# A nanobody against a STAS/SEC14 domain

The surface this nanobody covers is a stretch of helix rich in aromatic and aliphatic side chains, together with a neighbouring loop. It belongs to a STAS/SEC14 domain-containing protein from Cytophagales, and the sequence may represent just one domain. All structures and binding outcomes here come from computation, and none has been measured.

Target sequence: MITEVFSAPYATASYDSETLCITLVWNGSPTKDEYKQPFLAMIAFGRKTRVDSMLSDISQQGIISPDNRKWFEKEMMPQAVEAGLKRAAIVTNGNAFKLYYINLILSAVNKFPIVTKLFNKRPEAYEWLHSFQVAAVKK

Starting nanobody: QVQLQESGGGLVQAGGSLRLSCAASGSTDGIEPMGWYRQAPGKQREFVAISGDELKMYAGSVKGRFTISRDNAKNTVYLQMNSLEPEDTAVYYCNVALDVKEYWGQGTQVTVSA

In silico complex, binder last:
């Protein structure tokens, strides 16, 4: 079953109860406040519903401000761990500035029990996430 | 607005060295990070190196031969290119980010002859 978690012109997030995965897709360059909104919605959803995995597709996302990067590292990573997130896949178009910021996040994430991997395409990212996910209770 | 001025390109024999510079001017407060791309004739623009406050990254093809550095007081990024090969021949572009925008230089030609 697919449930809408967040929807705005700049980002959509949906939950698949068969795989326990949220898929977040970015579209364009969010404002500093808009950047925060889908994450806040996903944290609130994940406190009430089991979410094991996340896919974030940033291939159509613009550059993220340093303030939003710091906010994500300081505010969102701890809350994602508390909510039980296990794995994250990031889909990107190989832009070096995005990769620079992702590498900063990855170098800090070694303290958190969230396994993160980068991909160029969504199908490969889903295949990786599904190799760890078993939808044992979908019935 | 940010303006970028590249310099240091030229013709060099294989095995030689060049140092590229890129100076940023205008509204430069908060630039992070700065880097270099290159484009050979008939090929797509490719990443070379990037330097920010916390880390440096290099394309695999240039690791060990190229070194990126910055002078933050001058808002200038450098690319020291050693052990140059004919495959390094390209137009080299400076690229910087300020907040959520990226800026590109007009490029400087590097030509490596056999």
């Amino acid at each position: 079953m697919i449930t809408e978690v967040f929807s705005a012109p700049y980002a959509t997030a949906s939950y698949d109860s068969e795989t326990l995965c949220i898929t977040l897709v970015w579209n364009g360059s969010p404002t500093k406040d808009e950047y925060k909104q889908p994450f806040l919605a996903m944290i609130a959803f994940g406190r009430k519903t089991r979410v094991d995995s996340m896919l974030s597709d940033i291939s159509q996302q613009g550059i993220i401000s340093p303030d939003n990067r710091k906010w994500f590292e300081k505010e969102m990573m701890p809350q994602a761990v508390e909510a039980g997130l296990k794995r994250a896949a990031i889909v990107t178009n190989g832009n070096a500035f995005k990769l620079y910021y992702i590498n900063l996040i990855l170098s800090a994430v070694n303290k958190f029990p969230i396994v993160t991997k980068l991909f160029n395409k969504r199908p490969e990212a889903y295949e990786w996430l599904h190799s760890f996910q078993v939808a044992a209770v979908k019935k | 607005q940010v303006q970028l001025q590249e310099s240091g390109g030229g013709l060099v024999q294989a095995g030689g060295s060049l140092r590229l510079s890129c100076a940023a001017s205008g509204s430069t407060d908060g630039i992070e990070p700065m880097g270099w791309y290159r484009q050979a004739p008939g090929k797509q623009r490719e990443f070379v190196a990037i330097s920010g406050d916390e880390l440096k990254m290099y394309a695999g093809s240039v690791k060990g031969r190229f070194t990126i550095s910055r002078d933050n007081a001058k808002n200038t990024v450098y690319l020291q290119m050693n052990s140059l090969e004919p495959e390094d021949t390209a137009v080299y572009y400076c690229n910087v980010a300020l907040d959520v925008k990226e800026y590109w230089g007009q490029g400087t030609q590097v030509t490596v002859s056999a």

Numbering runs sequentially along each chain, without an antibody numbering scheme. The target's helix presents Ala96, Phe97, Leu99, Tyr100, Asn103 and Leu104, with Asn95 just before it, while the neighbouring loop carries Ile63, Ile64 and Ser65.

The binder's CDR1 starts out against the target's Phe97, Tyr100 and Tyr101, and its CDR2 runs along the helix as far as Leu104. CDR3 lies between Phe97 and the loop, and the framework residues Tyr37 and Phe47 cover the target's Ala96. Each step makes one or more replacements in the working design, meaning the best binder so far, and is compared with it.

## CDR2 and CDR3 along the helix

In step 1, the binder undergoes E54T, L55Y and A97L, and its complex with the target is predicted to form far more readily. In CDR2, Thr54 keeps the old glutamate's contact with the target's Leu104 and adds a backbone hydrogen bond to Tyr100. The binder's Tyr55 lies against Tyr100 and Leu104 as leucine did, but also reaches Asn103 and hydrogen-bonds to it and to the backbone of Tyr100. Tyrosine suits such a spot because it combines a broad ring with a polar tip.

In CDR3, Leu97 extends beyond alanine's contact with the target's Phe97 to reach Ile63, and the binder's Val100 gains contact with Ile64. No single replacement can claim the gain, and all three enter the working design.

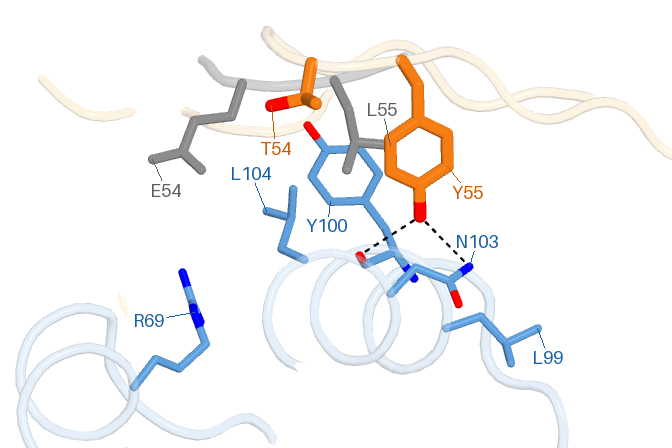
L55Y and E54T beside the target's Tyr100, Asn103 and Leu104, with old side chains in gray, new ones in orange and target residues in blue. Throughout, dashed lines are the polar contacts of just the one model drawn; a bond that most other predictions lack is treated as absent in the text.

Given E102P in step 2, the variant is expected to fall far short of the working design in binding. The binder's Glu102, in CDR3, rests against the target's Phe97, whereas the proline variant cannot be placed reliably on the target. Proline restricts the backbone and lacks an amide hydrogen, so it may distort CDR3. Glu102 stays.

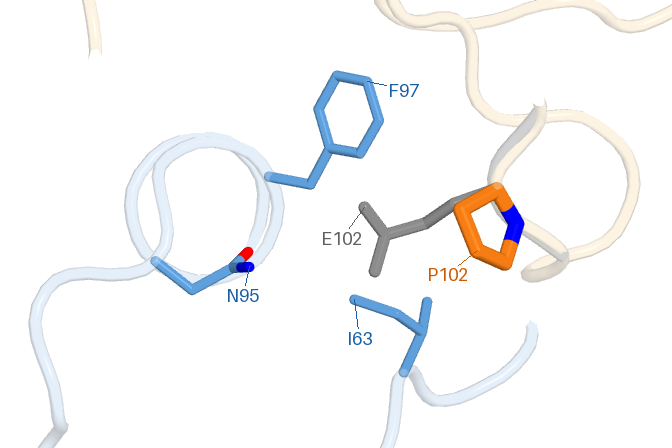
E102P, laid onto the earlier design's pose, near the target's Ile63, Asn95 and Phe97.

Step 3 combines I50H, N95G and L97D, which push predicted binding sharply downward and are discarded. The binder's Ile50, Asn95 and Leu97 all touch the target's Phe97, with Ile50 also meeting Ala96 and Leu97 meeting Ile63. No dependable complex emerges afterwards. Adding a polar ring and a charge while deleting a side chain plausibly spoils this nonpolar cluster, though the individual effects are unknown.

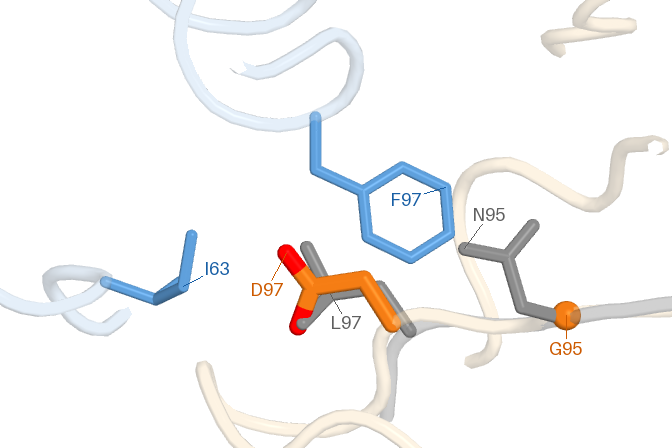
L97D and N95G, laid onto the earlier design's pose, with the target's Ile63 and Phe97.

If the binder undergoes T54N, as in step 4, the modelled complex forms far less readily. Thr54 touches the target's Leu104 and bonds through its backbone to Tyr100, while the asparagine variant has no convincing placement. Asparagine has less nonpolar surface to offer a leucine than either threonine or the original glutamate, which may be the reason. Threonine is kept.

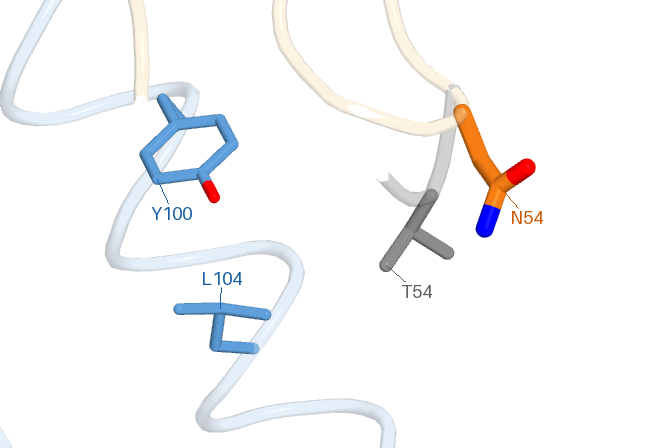
T54N beside the target's Tyr100 and Leu104.

Given D53F, T54E and Y55L in step 5, the variant is expected to trail the working design by a wide margin. The binder's Phe53 keeps aspartate's backbone hydrogen bond to the target's Tyr100, and its ring adds no contact. Glu54 and Leu55, the starting residues, still cover Leu104, and Leu55 also touches Tyr100 and Asn103. However, the hydrogen bonds from both positions disappear, suggesting that nonpolar contact alone serves this end of the helix less well. None of the three is retained.

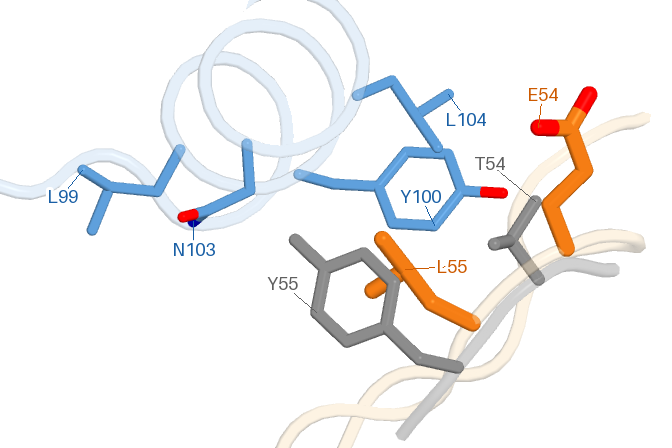
Y55L and T54E with the target's Leu99, Tyr100, Asn103 and Leu104.

Step 6 brings I50M, Y55A and V100G, which drive predicted binding steeply downward and are dropped. The variant's position on the target is uncertain, so we can reason only from the old contacts. Alanine removes the binder's ring from the target's Tyr100, Asn103 and Leu104, and glycine removes the valine side chain from the Ile63 loop. Methionine also puts a more flexible chain where Ile50 meets the target's Ala96 and Phe97.

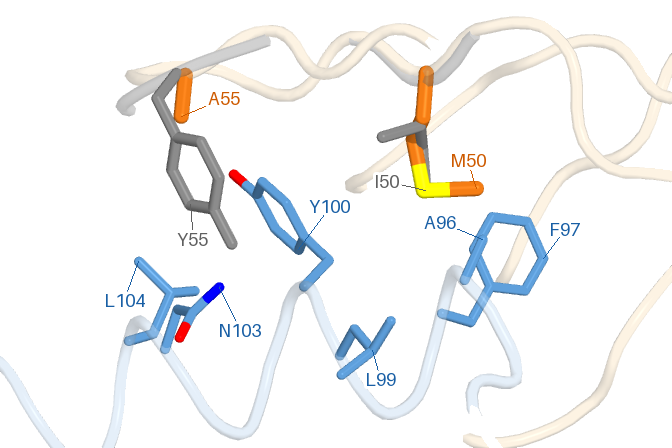
Y55A and I50M, laid onto the earlier design's pose, along the target's helix from Ala96 to Leu104.

## CDR1 and the target's aromatic rings

With E32Q, Y55L and L97A in step 7, the complex is predicted to form much less readily, and the working design stands. The binder's Glu32, in CDR1, touches and hydrogen-bonds to the target's Tyr100; glutamine keeps its shape but loses the charge. The other replacements undo part of step 1, giving up tyrosine's hydrogen bonding and leucine's reach to the target's Ile63. No reliable arrangement results, and the loss cannot be pinned on CDR1.

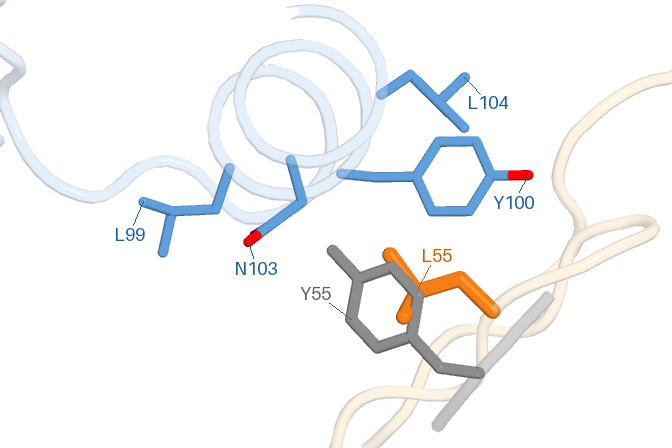
Y55L near the target's Leu99, Tyr100, Asn103 and Leu104.

Given P33W in step 8, the variant is expected to bind far more weakly than the working design. The binder's Pro33 nestles against the target's Phe97 and Tyr100, and the tryptophan version finds no credible fit. An aromatic neighbourhood does not always have room for another ring: tryptophan is probably too bulky, and CDR1 may also miss proline's rigidity. Pro33 remains.

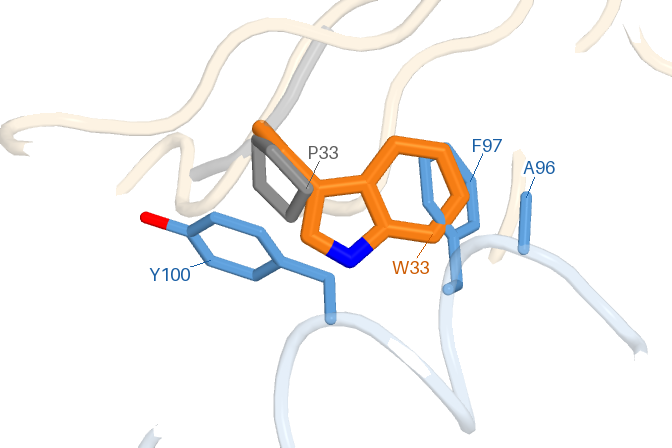
P33W, laid onto the earlier design's pose, with the target's Ala96, Phe97 and Tyr100.

Step 9 makes E32D, D99L and E102D, which lower predicted binding greatly and leave the complex ill defined. The aspartates preserve charge but shorten the binder's reach, from position 32 to the target's Tyr100 and from position 102 to Phe97. The binder's Asp99 only grazes the target from Ile63 to Pro66, so leucine there may be left exposed to water. Any of these could matter, and all are set aside.

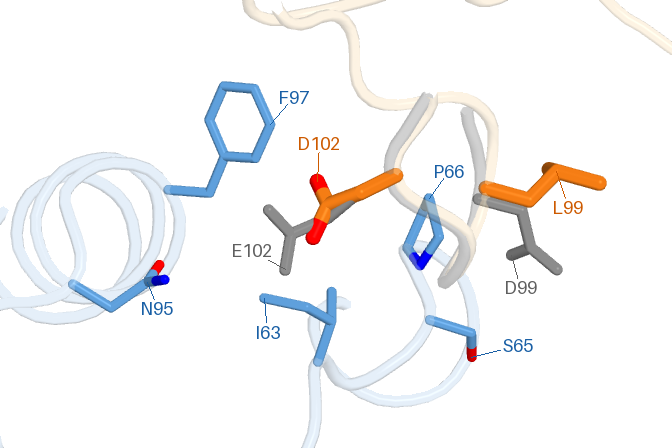
E102D and D99L, laid onto the earlier design's pose, near the target's Ile63, Ser65, Pro66, Asn95 and Phe97.

## The Ile63 loop and the far end of the helix

If the binder undergoes I50L, Y55D and V100F, as in step 10, the complex is predicted to form far less readily. The binder's Val100 fits against the target's Ile63, Ile64 and Ser65, where phenylalanine may be too large. Asp55 puts a short, charged group where a ring covered the target's Tyr100 and Leu104, and Leu50 shifts the branch point beside Ala96 and Phe97. Without a trustworthy placement these remain possibilities, and nothing is carried forward.

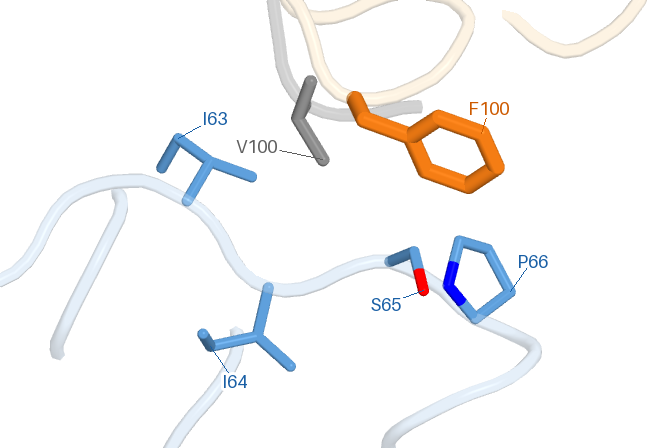
V100F beside the target's Ile63, Ile64, Ser65 and Pro66.

Given Y55A, L97I and V100I in step 11, the variant is expected to fall well below the working design in binding, and it is not kept. The isoleucines preserve the binder's nonpolar character facing the target's Phe97 and Ile63 loop, but alter its shape. Alanine again strips away the Tyr55 side chain. The variant has no settled position, and the mild-looking CDR3 changes cannot be judged apart from that loss.

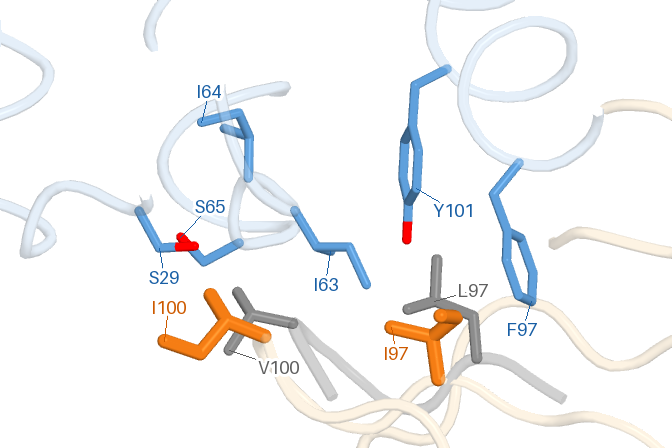
V100I and L97I with the target's Ile63, Ile64, Ser65, Phe97 and Tyr101.

In step 12, Y55S, D99M and V100A send predicted binding far downward, again without a dependable complex. The binder's Ser55 keeps a hydroxyl but is probably too short to stand in for tyrosine along the helix. Ala100 offers the target's loop less surface than valine, and Met99 removes a charge at the margin of that loop. The working design is unchanged.

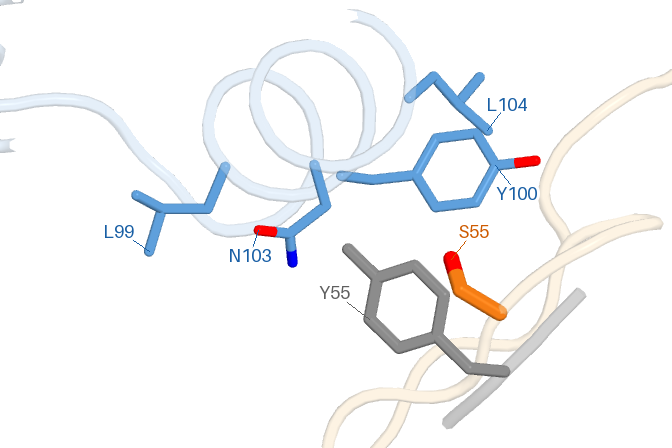
Y55S near the target's Leu99, Tyr100, Asn103 and Leu104.

## Around the target's Phe97

With D53R, Y55L and L97E in step 13, the modelled complex forms less readily, a plain loss rather than a large one. The binder's Arg53 merely brushes the target's Tyr100, losing the backbone hydrogen bond, and Leu55 keeps tyrosine's neighbours without its hydrogen bonds. Thr54 lets go of the target's Leu104 and Val100 of Ile64, although Ile50 gains Tyr100.

The binder's Glu97 still touches the target's Ile63 and Phe97 and adds a hydrogen bond to Tyr101. Its stem may supply nonpolar contact while its charged tip finds a partner, but the combination is not adopted.

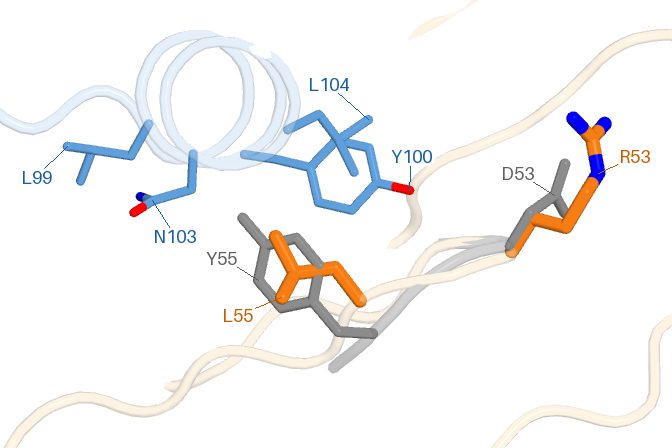
Y55L and D53R with the target's Leu99, Tyr100, Asn103 and Leu104.

Given L97V in step 14, the variant is expected to lag far behind the working design in binding. The binder's Leu97 spans the target's Ile63 and Phe97, while the valine variant cannot be positioned with confidence. Valine is shorter and branches next to the backbone, at the beta carbon, so it may fit this space poorly despite being hydrophobic. Leucine stays.

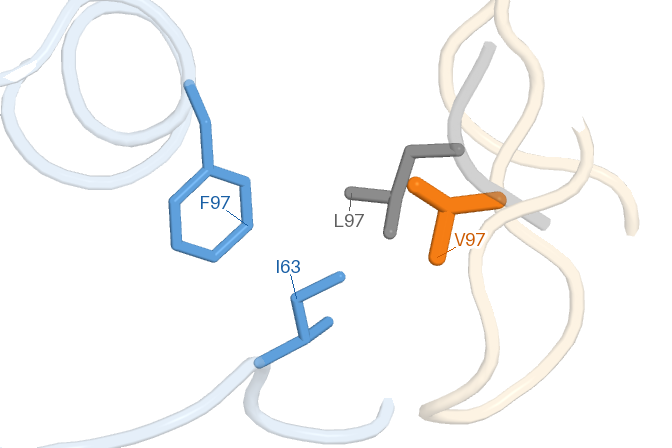
L97V beside the target's Ile63 and Phe97.

In step 15, N95T pushes predicted binding clearly upward. The binder's Thr95 touches the target's Phe97 just as asparagine did, and its methyl group probably suits the ring better than an amide. Elsewhere, the binder's Ile50 gains contact with the target's Tyr100, and Glu102 forms a hydrogen bond to the target's Asn95. Tyr55 loses its hydrogen bond to Asn103, which therefore seems dispensable. Thr95 joins the working design.

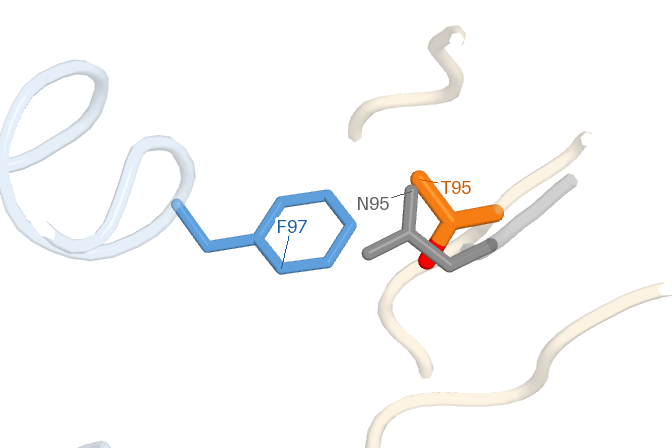
N95T against the target's Phe97.

If the binder undergoes L97I, as in step 16, the complex is predicted to form far less readily. The binder's Ile97 touches the same target residues as leucine, Ile63 and Phe97. Its Tyr55 regains Asn103, but the hydrogen bonds from Asp53 to the target's Tyr100 and from Glu102 to the target's Asn95 are lost. The local contacts do not explain so large a drop. Isoleucine shares valine's beta branch, which may shift how the binder sits, and Leu97 is retained.

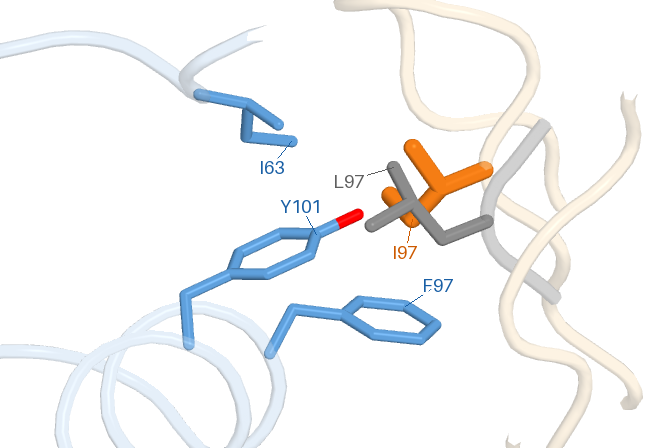
L97I with the target's Ile63, Phe97 and Tyr101.

Given P33T, T95F and D99N in step 17, the variant is expected to fall far short of the working design, and it is discarded. The binder loses its proline ring beside the target's Phe97 and Tyr100, while Phe95 brings much more bulk next to Phe97. Asn99 neutralizes a residue that only skims the target's loop, Pro66 and Arg69. Crowding or a looser CDR1 could be responsible, but no reliable complex is available to decide.

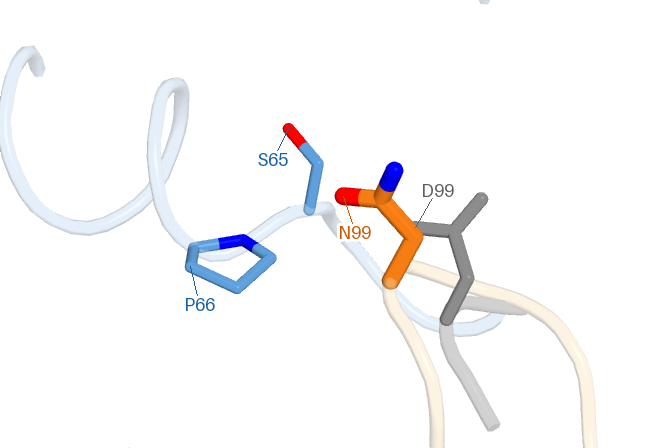
D99N near the target's Ser65 and Pro66.

## The interface as a whole

The best design overall comes from step 15 and carries E54T, L55Y, N95T and A97L. It is predicted to bind far better than the starting nanobody, with moderate confidence in the modelled interface.

Final nanobody: QVQLQESGGGLVQAGGSLRLSCAASGSTDGIEPMGWYRQAPGKQREFVAISGDTYKMYAGSVKGRFTISRDNAKNTVYLQMNSLEPEDTAVYYCTVLLDVKEYWGQGTQVTVSA

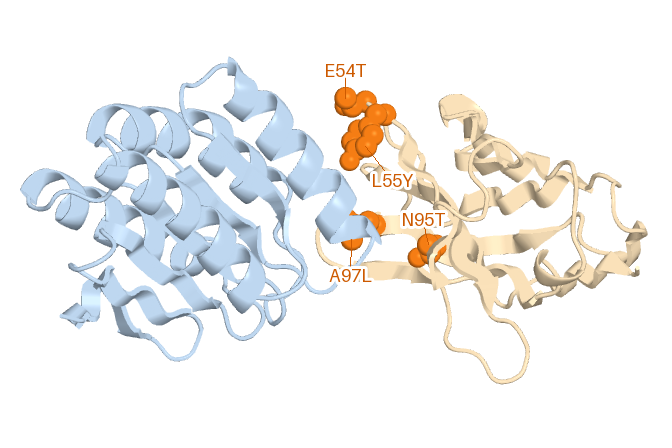
The final complex, with the target in pale blue, the binder in pale orange and side chains that differ from the start as orange spheres.

The predictions favor a binder that closely surrounds the target's Phe97 and Tyr100. Around Phe97, they favor proline at binder position 33, a compact threonine at 95 and leucine at 97, which also reaches the target's Ile63. The binder's Ile50 covers both rings and joins Tyr37 and Phe47 over the target's Ala96.

Toward the target's Tyr100 and Leu104, they favor threonine at binder position 54 and a tyrosine at 55 that offers both a ring and hydrogen bonding, although Tyr55 is only ever changed alongside other residues. The best model also has hydrogen bonds from the binder's Glu32 and Asp53 backbone to the target's Tyr100, and from Glu102 to the target's Asn95. A modest nonpolar side chain, the binder's Val100, covers the Ile63 loop.

The clearest things to avoid, each tested alone, are tryptophan at binder position 33, asparagine at 54, valine or isoleucine at 97, and proline at 102. On this largely nonpolar surface, the predictions favor side chains of the fitting length and branching over those that are merely hydrophobic.